# Nanobody mutations against a Thermomonosporaceae SRPBCC family protein

Target sequence: MPYRVQATATVRGSAEAIFNHIAVAEAWNVWGRFPTRAHRERDGAPEPNGVGAVRRIFPARERVVAYEPSTRYSYVALAGLPLRRYRADVTLEPRGEGTRVEWSGSFEPLVPGTGPLAKVVMGRMLGSFTSGLARHMERCEPGCPGRLN

Starting nanobody (VHH): EVQLVESGGGVVQPGGSLRLSCAASGFTISRYAMYWYRQAAGIERELIASIDTSGTARYVDSVKGRFTISRDNSENTMYLQMNSLRAEDTGLYYCARLNDNPREYDSRDFDSLFYWGQGTLVTVSS

Backbone model:
């Protein structure tokens, strides 16, 4: 039975701007604060950040499986987490002058019996993502990798 | 049960046109992003076009301007209109939807991440 986690935040900015900060791996270096440089290892299609793209976001390698600008972004873990079948789904919904971000994850533990701990850890991690994104969008500056034209 | 059935393939001369259909059952097509892939002999499947839940279409450069993806929600069917066909367009054409059941896919196997149709063959030859 899969474990599920979710974090939600209302983030300042358009759904398009927020989507780009999630879909551009290099933007995670700015809002996410990872110990190694986040980057795209393999292009997706038709856009380089689109479906099929592979990203390195410490400690994981991730593949994009849904790319719907301003609406939905989904990815699966290929390696680097102590989890099986990890998938994250991010949905964006405009709310006034901001955007509701819902970041959910589903998975099975790699090691039997570690599911409840993994749920706590991953839940806190998704919370840090939504919070970090929210804080960044309050002060996003020109030159940020998440500012796609 | 999710099922996708492609049709409309055939043999056509360069410069010709074909319209492919993808009939969906077991889900509402407008609730999912939908994809067209093609596979030439000896090559991995390649994405050629997509249409998201908002109806926004995207195309790889090699088909942009020649192919048009669309859907008819009342018939639960997606289409690919292919114009100005070239020999390099020859291949097996698949429609696809993301597999959102984690019990059914292996995240390390790209093909398992989607539901696929059986494919419809397009041959462009003079």
């Amino acid at each position: 039975m899969p474990y599920r986690v979710q974090a939600t935040a209302t983030v300042r900015g358009s759904a398009e701007a927020i989507f780009n900060h999630i879909a551009v791996a290099e933007a995670w270096n700015v809002w996410g604060r990872f110990p190694t440089r986040a980057h795209r290892e393999r292009d997706g299609a038709p856009e380089p950040n689109g479906v099929g793209a592979v990203r390195r976001i410490f400690p994981a390698r991730e593949r994009v499986v849904a790319y719907e600008p301003s609406t939905r972004y989904s990815y699966v873990a290929l390696a680097g987490l102590p989890l099986r079948r990890y998938r994250a789904d991010v949905t964006l919904e405009p709310r006034g002058e901001g955007t509701r971000v819902e970041w959910s994850g589903s998975f099975e533990p790699l090691v039997p019996g570690t599911g409840p701990l993994a749920k706590v850890v991953m839940g806190r991690m998704l919370g840090s993502f939504t919070s970090g994104l929210a804080r960044h969008m309050e002060r996003c500056e020109p030159g940020c990798p998440g500012r796609l034209n | 049960e999710v099922q996708l059935v492609e049709s409309g393939g055939g043999v056509v001369q360069p410069g010709g046109s074909l319209r492919l259909s993808c009939a969906a059952s077991g889900f509402t097509i407008s609730r999912y992003a939908m994809y067209w892939y093609r596979q030439a002999a000896g090559i991995e499947r390649e994405l050629i076009a997509s249409i998201d839940t908002s109806g926004t279409a995207r195309y790889v450069d090699s088909v942009k301007g020649r192919f048009t993806i669309s859907r008819d929600n009342s018939e639960n069917t997606m289409y690919l209109q292919m114009n100005s066909l070239r020999a390099e367009d020859t291949g097996l054409y698949y429609c696809a939807r993301l597999n959102d059941n984690p019990r059914e896919y292996d995240s390390r196997d790209f093909d398992s991440l989607f539901y696929w149709g059986q494919g419809t063959l397009v041959t462009v030859s003079s």

The site spans target strands carrying Arg63, Val65, Val76 and Arg87, and loops carrying Pro46, Glu47, Val51 and Arg85. The binder's CDR3 lies across these strands, while CDR1, CDR2 and the framework meet the loop around target Pro46.

Numbering is sequential along each chain, not an antibody scheme. All structures and binding effects here are model predictions, not experimental findings. Each mutant is built on and compared with the reference, the best design so far.

## Ser107Pro and Leu113Asn

Ser107Pro with Leu113Asn is predicted to weaken binding. In CDR3, proline loses serine's hydrogen bond to the target Ala77 backbone, and polar Asn113 keeps target Val65 but loses target Val76. Either mutation could be responsible.

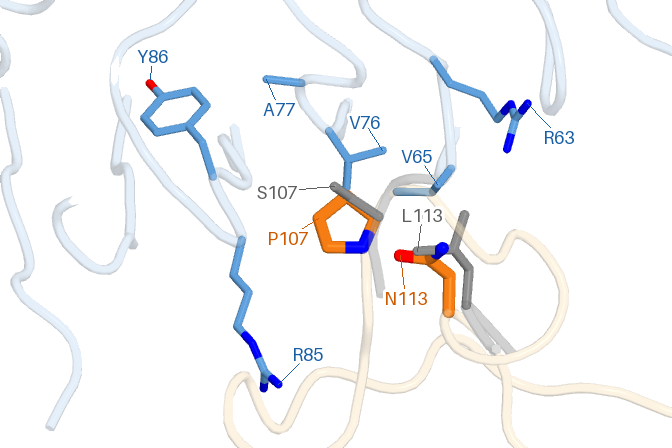
Ser107Pro and Leu113Asn near target Val65, Val76 and Ala77, with old side chains gray, new ones orange and target residues blue. Only one of the repeated predictions is pictured each time, with dashes for its possible hydrogen bonds; the description keeps to bonds found in a majority of the models.

## Ser54Asp

Given Ser54Asp, the model expects greatly diminished binding. This CDR2 serine has no stable target contact and the mutant cannot be placed reliably, so contacts do not explain the result.

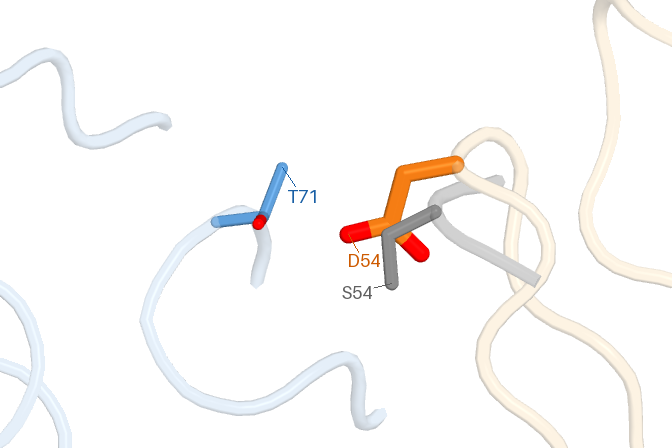
Ser54Asp near target Thr71.

## Tyr105Gln

Tyr105Gln within CDR3 strongly disfavors predicted binding. The tyrosine lies against target Arg87 and makes a backbone hydrogen bond to target Arg85. The mutant's placement is uncertain, but glutamine could keep a backbone bond, suggesting that the ring matters.

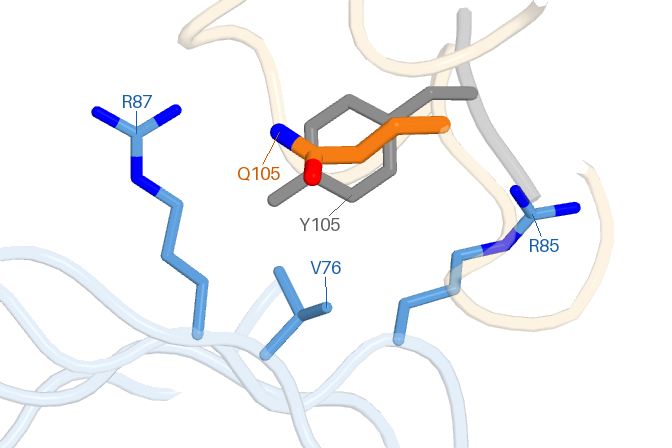
Tyr105Gln, overlaid on the reference pose, with target Val76, Arg85 and Arg87.

## Tyr35Val

Introduce Tyr35Val and modelled binding declines steeply. This CDR1 tyrosine rests against target Val51. No dependable pose emerges with valine, which may be too short to reach.

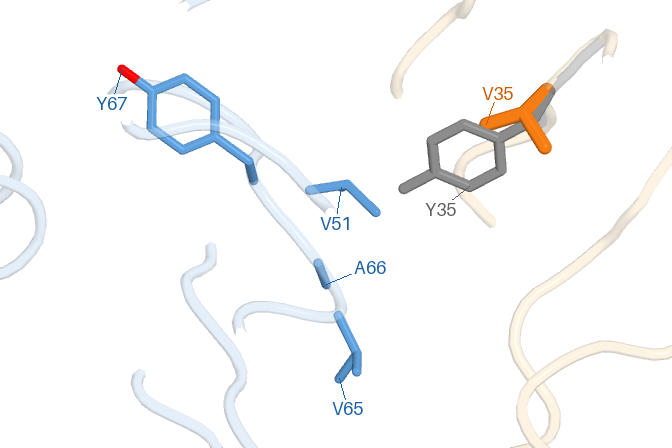
Tyr35Val, overlaid on the reference pose, with target Val51 and Val65.

## Asp106Gln and Phe110Asp

The computed outcome of Asp106Gln with Phe110Asp is a much less stable complex, of uncertain geometry. In CDR3, Asp106 only grazes target Arg85, whereas Phe110 packs against target Arg63. Aspartate might pair with that arginine but sacrifices the ring, a plausible cost that this pair cannot isolate.

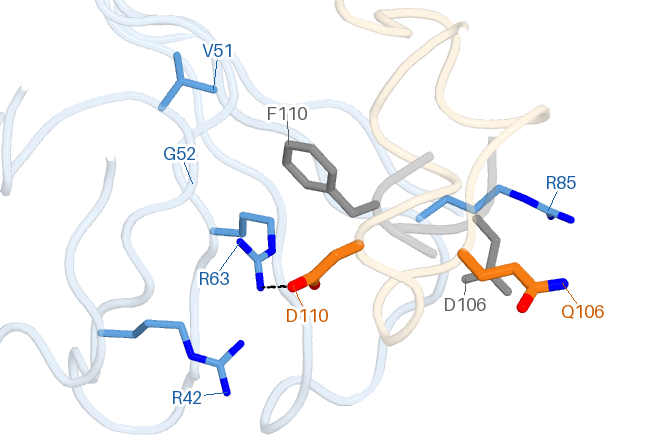
Asp106Gln and Phe110Asp near target Val51, Arg63 and Arg85.

## Arg58Ser

The Arg58Ser mutant is expected to bind far more weakly than the reference. Arg58 in CDR2 forms a salt bridge with target Glu47 and lies against target Pro46 and Pro69. Serine has neither the charge nor the reach, which may explain why no convincing pose remains.

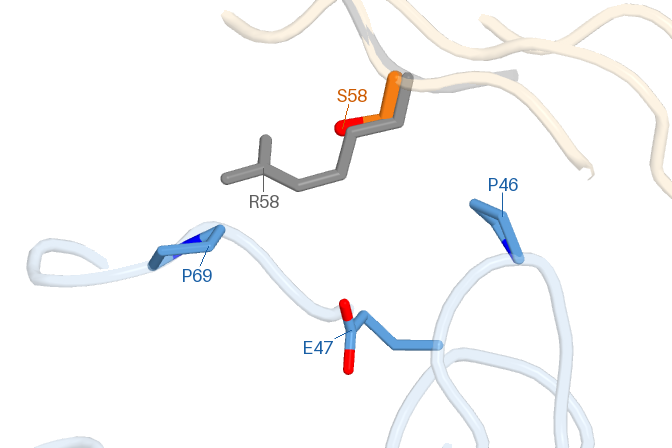
Arg58Ser near target Pro46, Glu47 and Pro69.

## Arg103Lys and Tyr105Trp

Arg103Lys with Tyr105Trp weakens predicted binding. Arg103 in CDR3 only brushes target Met1, Pro2 and Arg85. Bulky tryptophan may fit target Arg87 less well than tyrosine does, but the new contacts are uncertain and lysine could contribute.

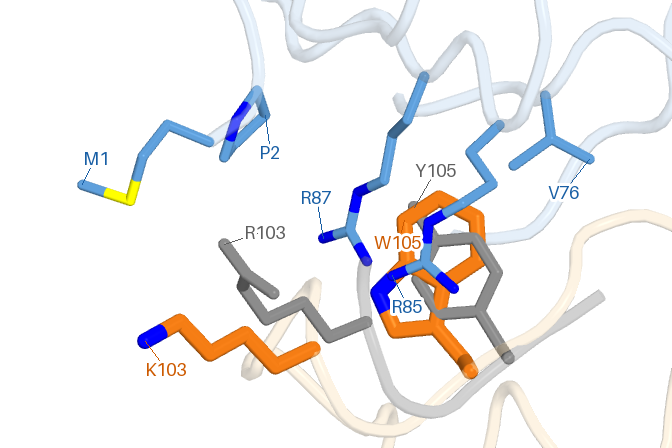
Arg103Lys and Tyr105Trp near target Met1, Arg85 and Arg87.

## Leu113Met

Given Leu113Met, the model expects greatly improved binding, and this mutant becomes the reference. Like leucine, methionine covers target Val65 and Val76, but its flexible, unbranched chain may fit this hydrophobic patch better.

Elsewhere, binder Asp100 gains a salt bridge to target Arg87, and framework Leu47 gains target Pro46 and Val51. Binder Thr53 and Ser107 lose their hydrogen bonds to target Glu68 and Ala77, respectively, and binder Arg108 stops packing against target Leu78.

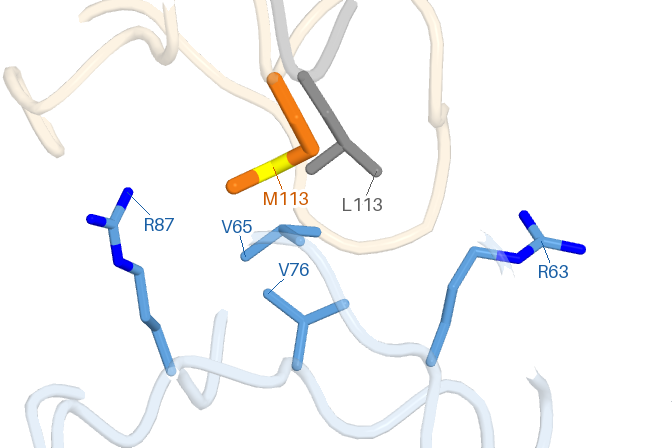
Leu113Met near target Val65 and Val76.

## Arg108Ser and Phe110Tyr

Arg108Ser with Phe110Tyr within CDR3 disfavors modelled binding. Serine loses the hydrogen bond that arginine makes to the target Leu78 backbone. The reference's Phe110 touches target Val51, Gly52 and Arg63, while tyrosine keeps only the last.

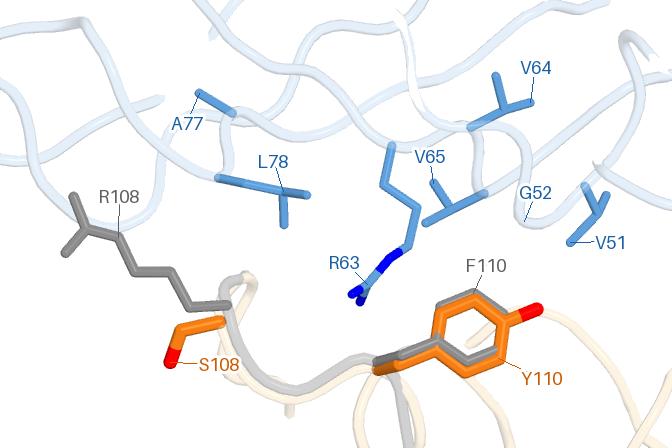
Arg108Ser and Phe110Tyr near target Val51, Gly52, Arg63 and Leu78.

## Ser107Gly and Phe114Tyr

Introduce Ser107Gly with Phe114Tyr and predicted binding falls sharply, leaving no reliable pose. Glycine removes the side chain beside target Val76 and Arg85 and may loosen CDR3. Tyrosine adds a polar hydroxyl to a ring that skims target Val51 and Val65. Either could hurt.

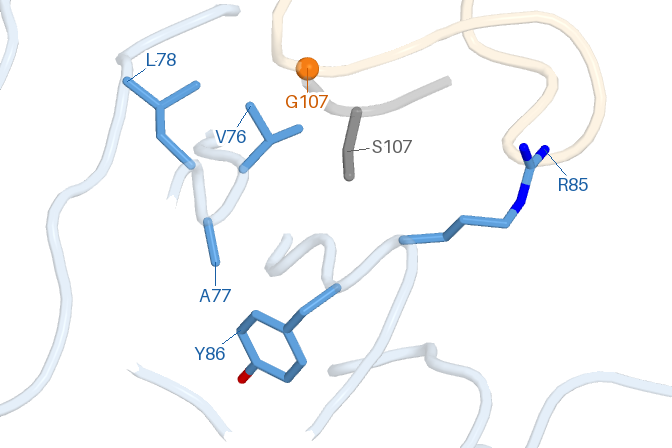
Ser107Gly near target Val76 and Arg85.

## Phe110Tyr

The computed outcome of Phe110Tyr alone is a greatly destabilized complex. Its geometry is unresolved, but the hydroxyl may be hard to accommodate against target Val51, Gly52 and Arg63. The milder decline alongside Arg108Ser hints that binder Arg108 is dispensable.

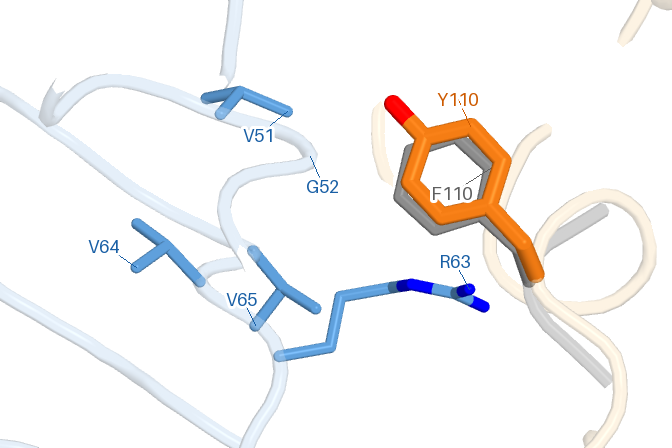
Phe110Tyr near target Val51, Gly52 and Arg63.

## Arg103Leu and Ser107Ile

The mutant with Arg103Leu and Ser107Ile is expected to bind far more weakly than the reference. Leucine trades a glancing contact with target Met1 for one with target Arg85. Isoleucine keeps target Val76 and Arg85 and adds a backbone hydrogen bond to target Arg63, while binder Leu47 loses target Val51. These modest shifts do not explain so large a drop.

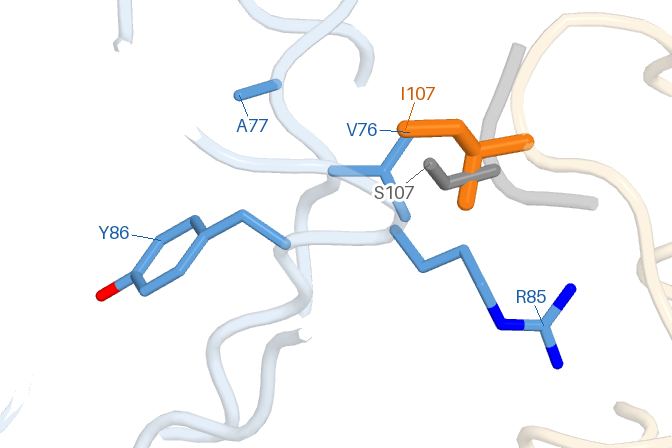
Ser107Ile near target Val76 and Arg85.

## Arg103Gly

Arg103Gly weakens modelled binding. Only a faint contact with target Met1 disappears, so the cost may lie in altered CDR3 shape or charge.

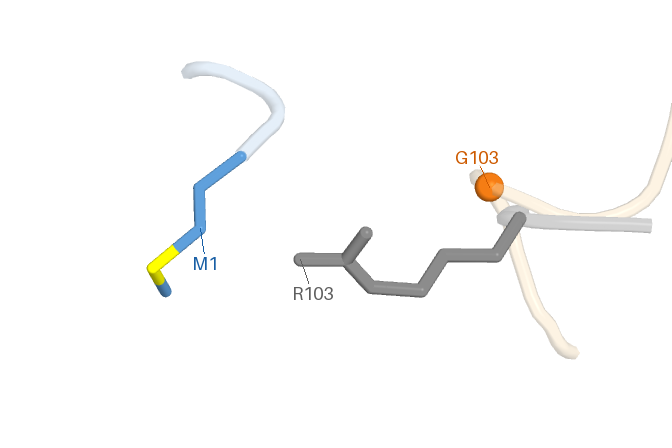
Arg103Gly near target Met1.

## Tyr35Trp and Ser50Asp

Given Tyr35Trp with Ser50Asp, the model expects greatly diminished binding and settles on no clear pose. Tryptophan may crowd target Val51, while aspartate puts a charge where CDR2 grazes target Pro46. Their effects cannot be separated.

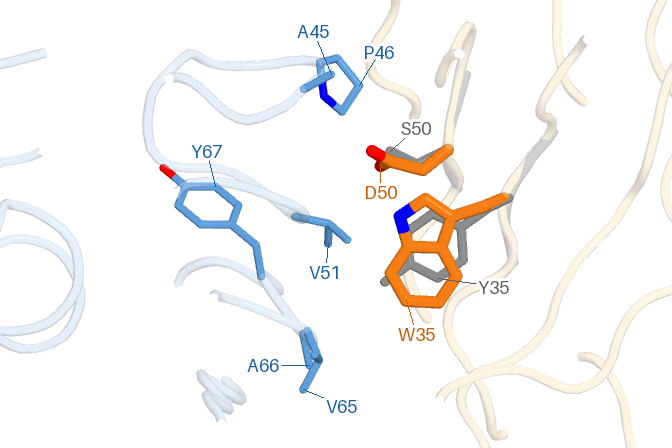
Tyr35Trp and Ser50Asp, overlaid on the reference pose, with target Pro46 and Val51.

## Ser107Pro

Ser107Pro alone within CDR3 strongly disfavors predicted binding. Serine sits against target Val76 and Arg85, while proline's placement is uncertain. Proline may restrict the loop unfavorably, though the smaller decline when paired with Leu113Asn suggests that context matters.

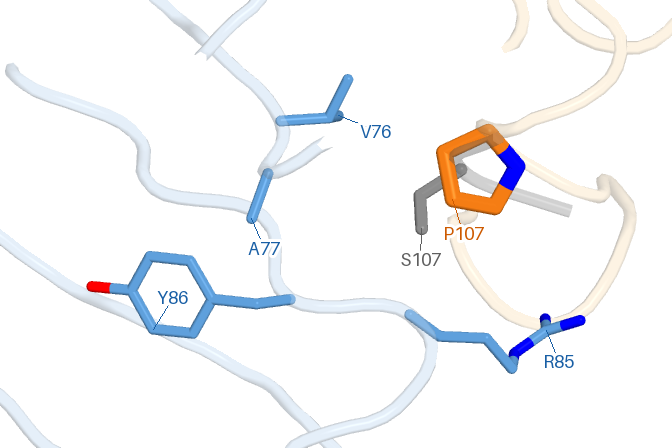
Ser107Pro near target Val76, Ala77 and Arg85.

## Ser107Thr and Arg108Gly

Introduce Ser107Thr with Arg108Gly and predicted binding improves, so both join the reference. Threonine retains a hydroxyl and the contacts with target Val76 and Arg85, adding a methyl that may improve the fit. Glycine gives up the hydrogen bond to target Leu78 but may let the loop settle.

Binder Phe110 and Phe114 both gain packing against target Val65, although binder Asp100 approaches the like-charged target Asp89. Neither mutation can take sole credit.

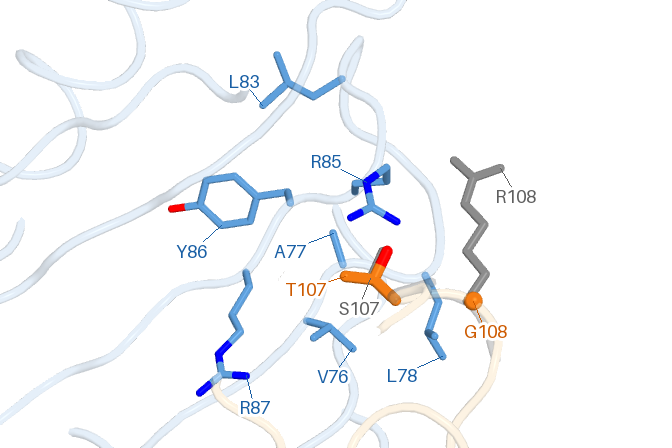
Ser107Thr and Arg108Gly near target Val76, Leu78 and Arg85.

## Ser50Arg and Tyr59Met

The computed outcome of Ser50Arg with Tyr59Met is a much less stable complex. Both CDR2 positions lightly touch target Pro46 in the reference, but the mutant docks differently. Its Arg50 packs against target Leu148 and hydrogen bonds to that residue's backbone, with binder Met59 just in reach. Arginine may be too large for the original interface.

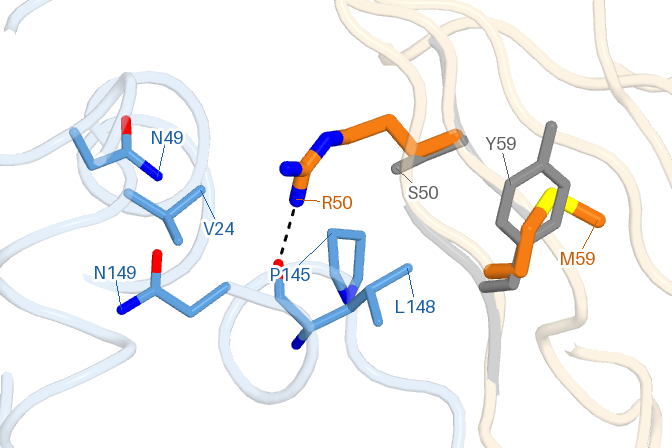
Ser50Arg and Tyr59Met, with the binders overlaid, near target Pro145 and Leu148.

## The resulting design

The best design carries Ser107Thr, Arg108Gly and Leu113Met. It has a confidently modelled interface and is predicted to bind far better than the start.

Final sequence: EVQLVESGGGVVQPGGSLRLSCAASGFTISRYAMYWYRQAAGIERELIASIDTSGTARYVDSVKGRFTISRDNSENTMYLQMNSLRAEDTGLYYCARLNDNPREYDTGDFDSMFYWGQGTLVTVSS

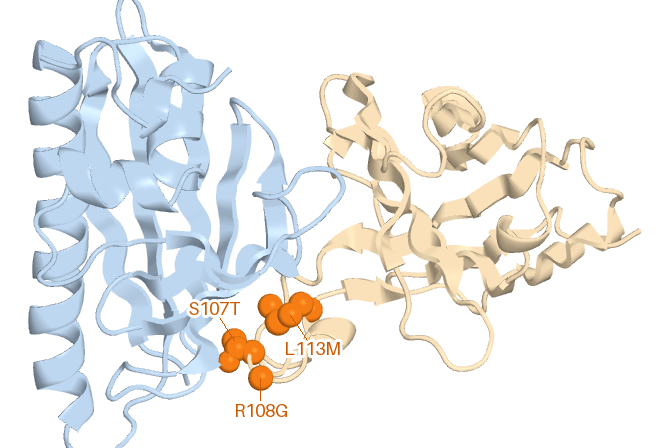
The whole complex, target pale blue and binder pale orange, with Ser107Thr, Arg108Gly and Leu113Met marked by orange spheres.

## What this target wants

The predictions favor closely fitted nonpolar side chains over target Val51, Val65 and Val76. In the binder, that means methionine at 113, phenylalanine at 110 and tyrosine at 35. Binder position 107 does best with a small hydroxyl-bearing residue, especially threonine paired with Gly108.

Around this patch, they favor a long, positive Arg58 facing target Glu47 and an aromatic Tyr105 against target Arg87. CDR3 adds backbone hydrogen bonds to target Arg85 and Arg87, and its Asp100 forms salt bridges with target Arg72 and Arg87, though no mutant isolates these bonds.

The predictions disfavor shrinking binder positions 35, 58 or 105, adding a hydroxyl at 110, or placing proline at 107. Larger rings at 35 or 105 and charges at 50 also fare poorly, but appear only in pairs. Even binder Ser54 and Arg103 seem best retained: little contact with the target does not make a position free to change.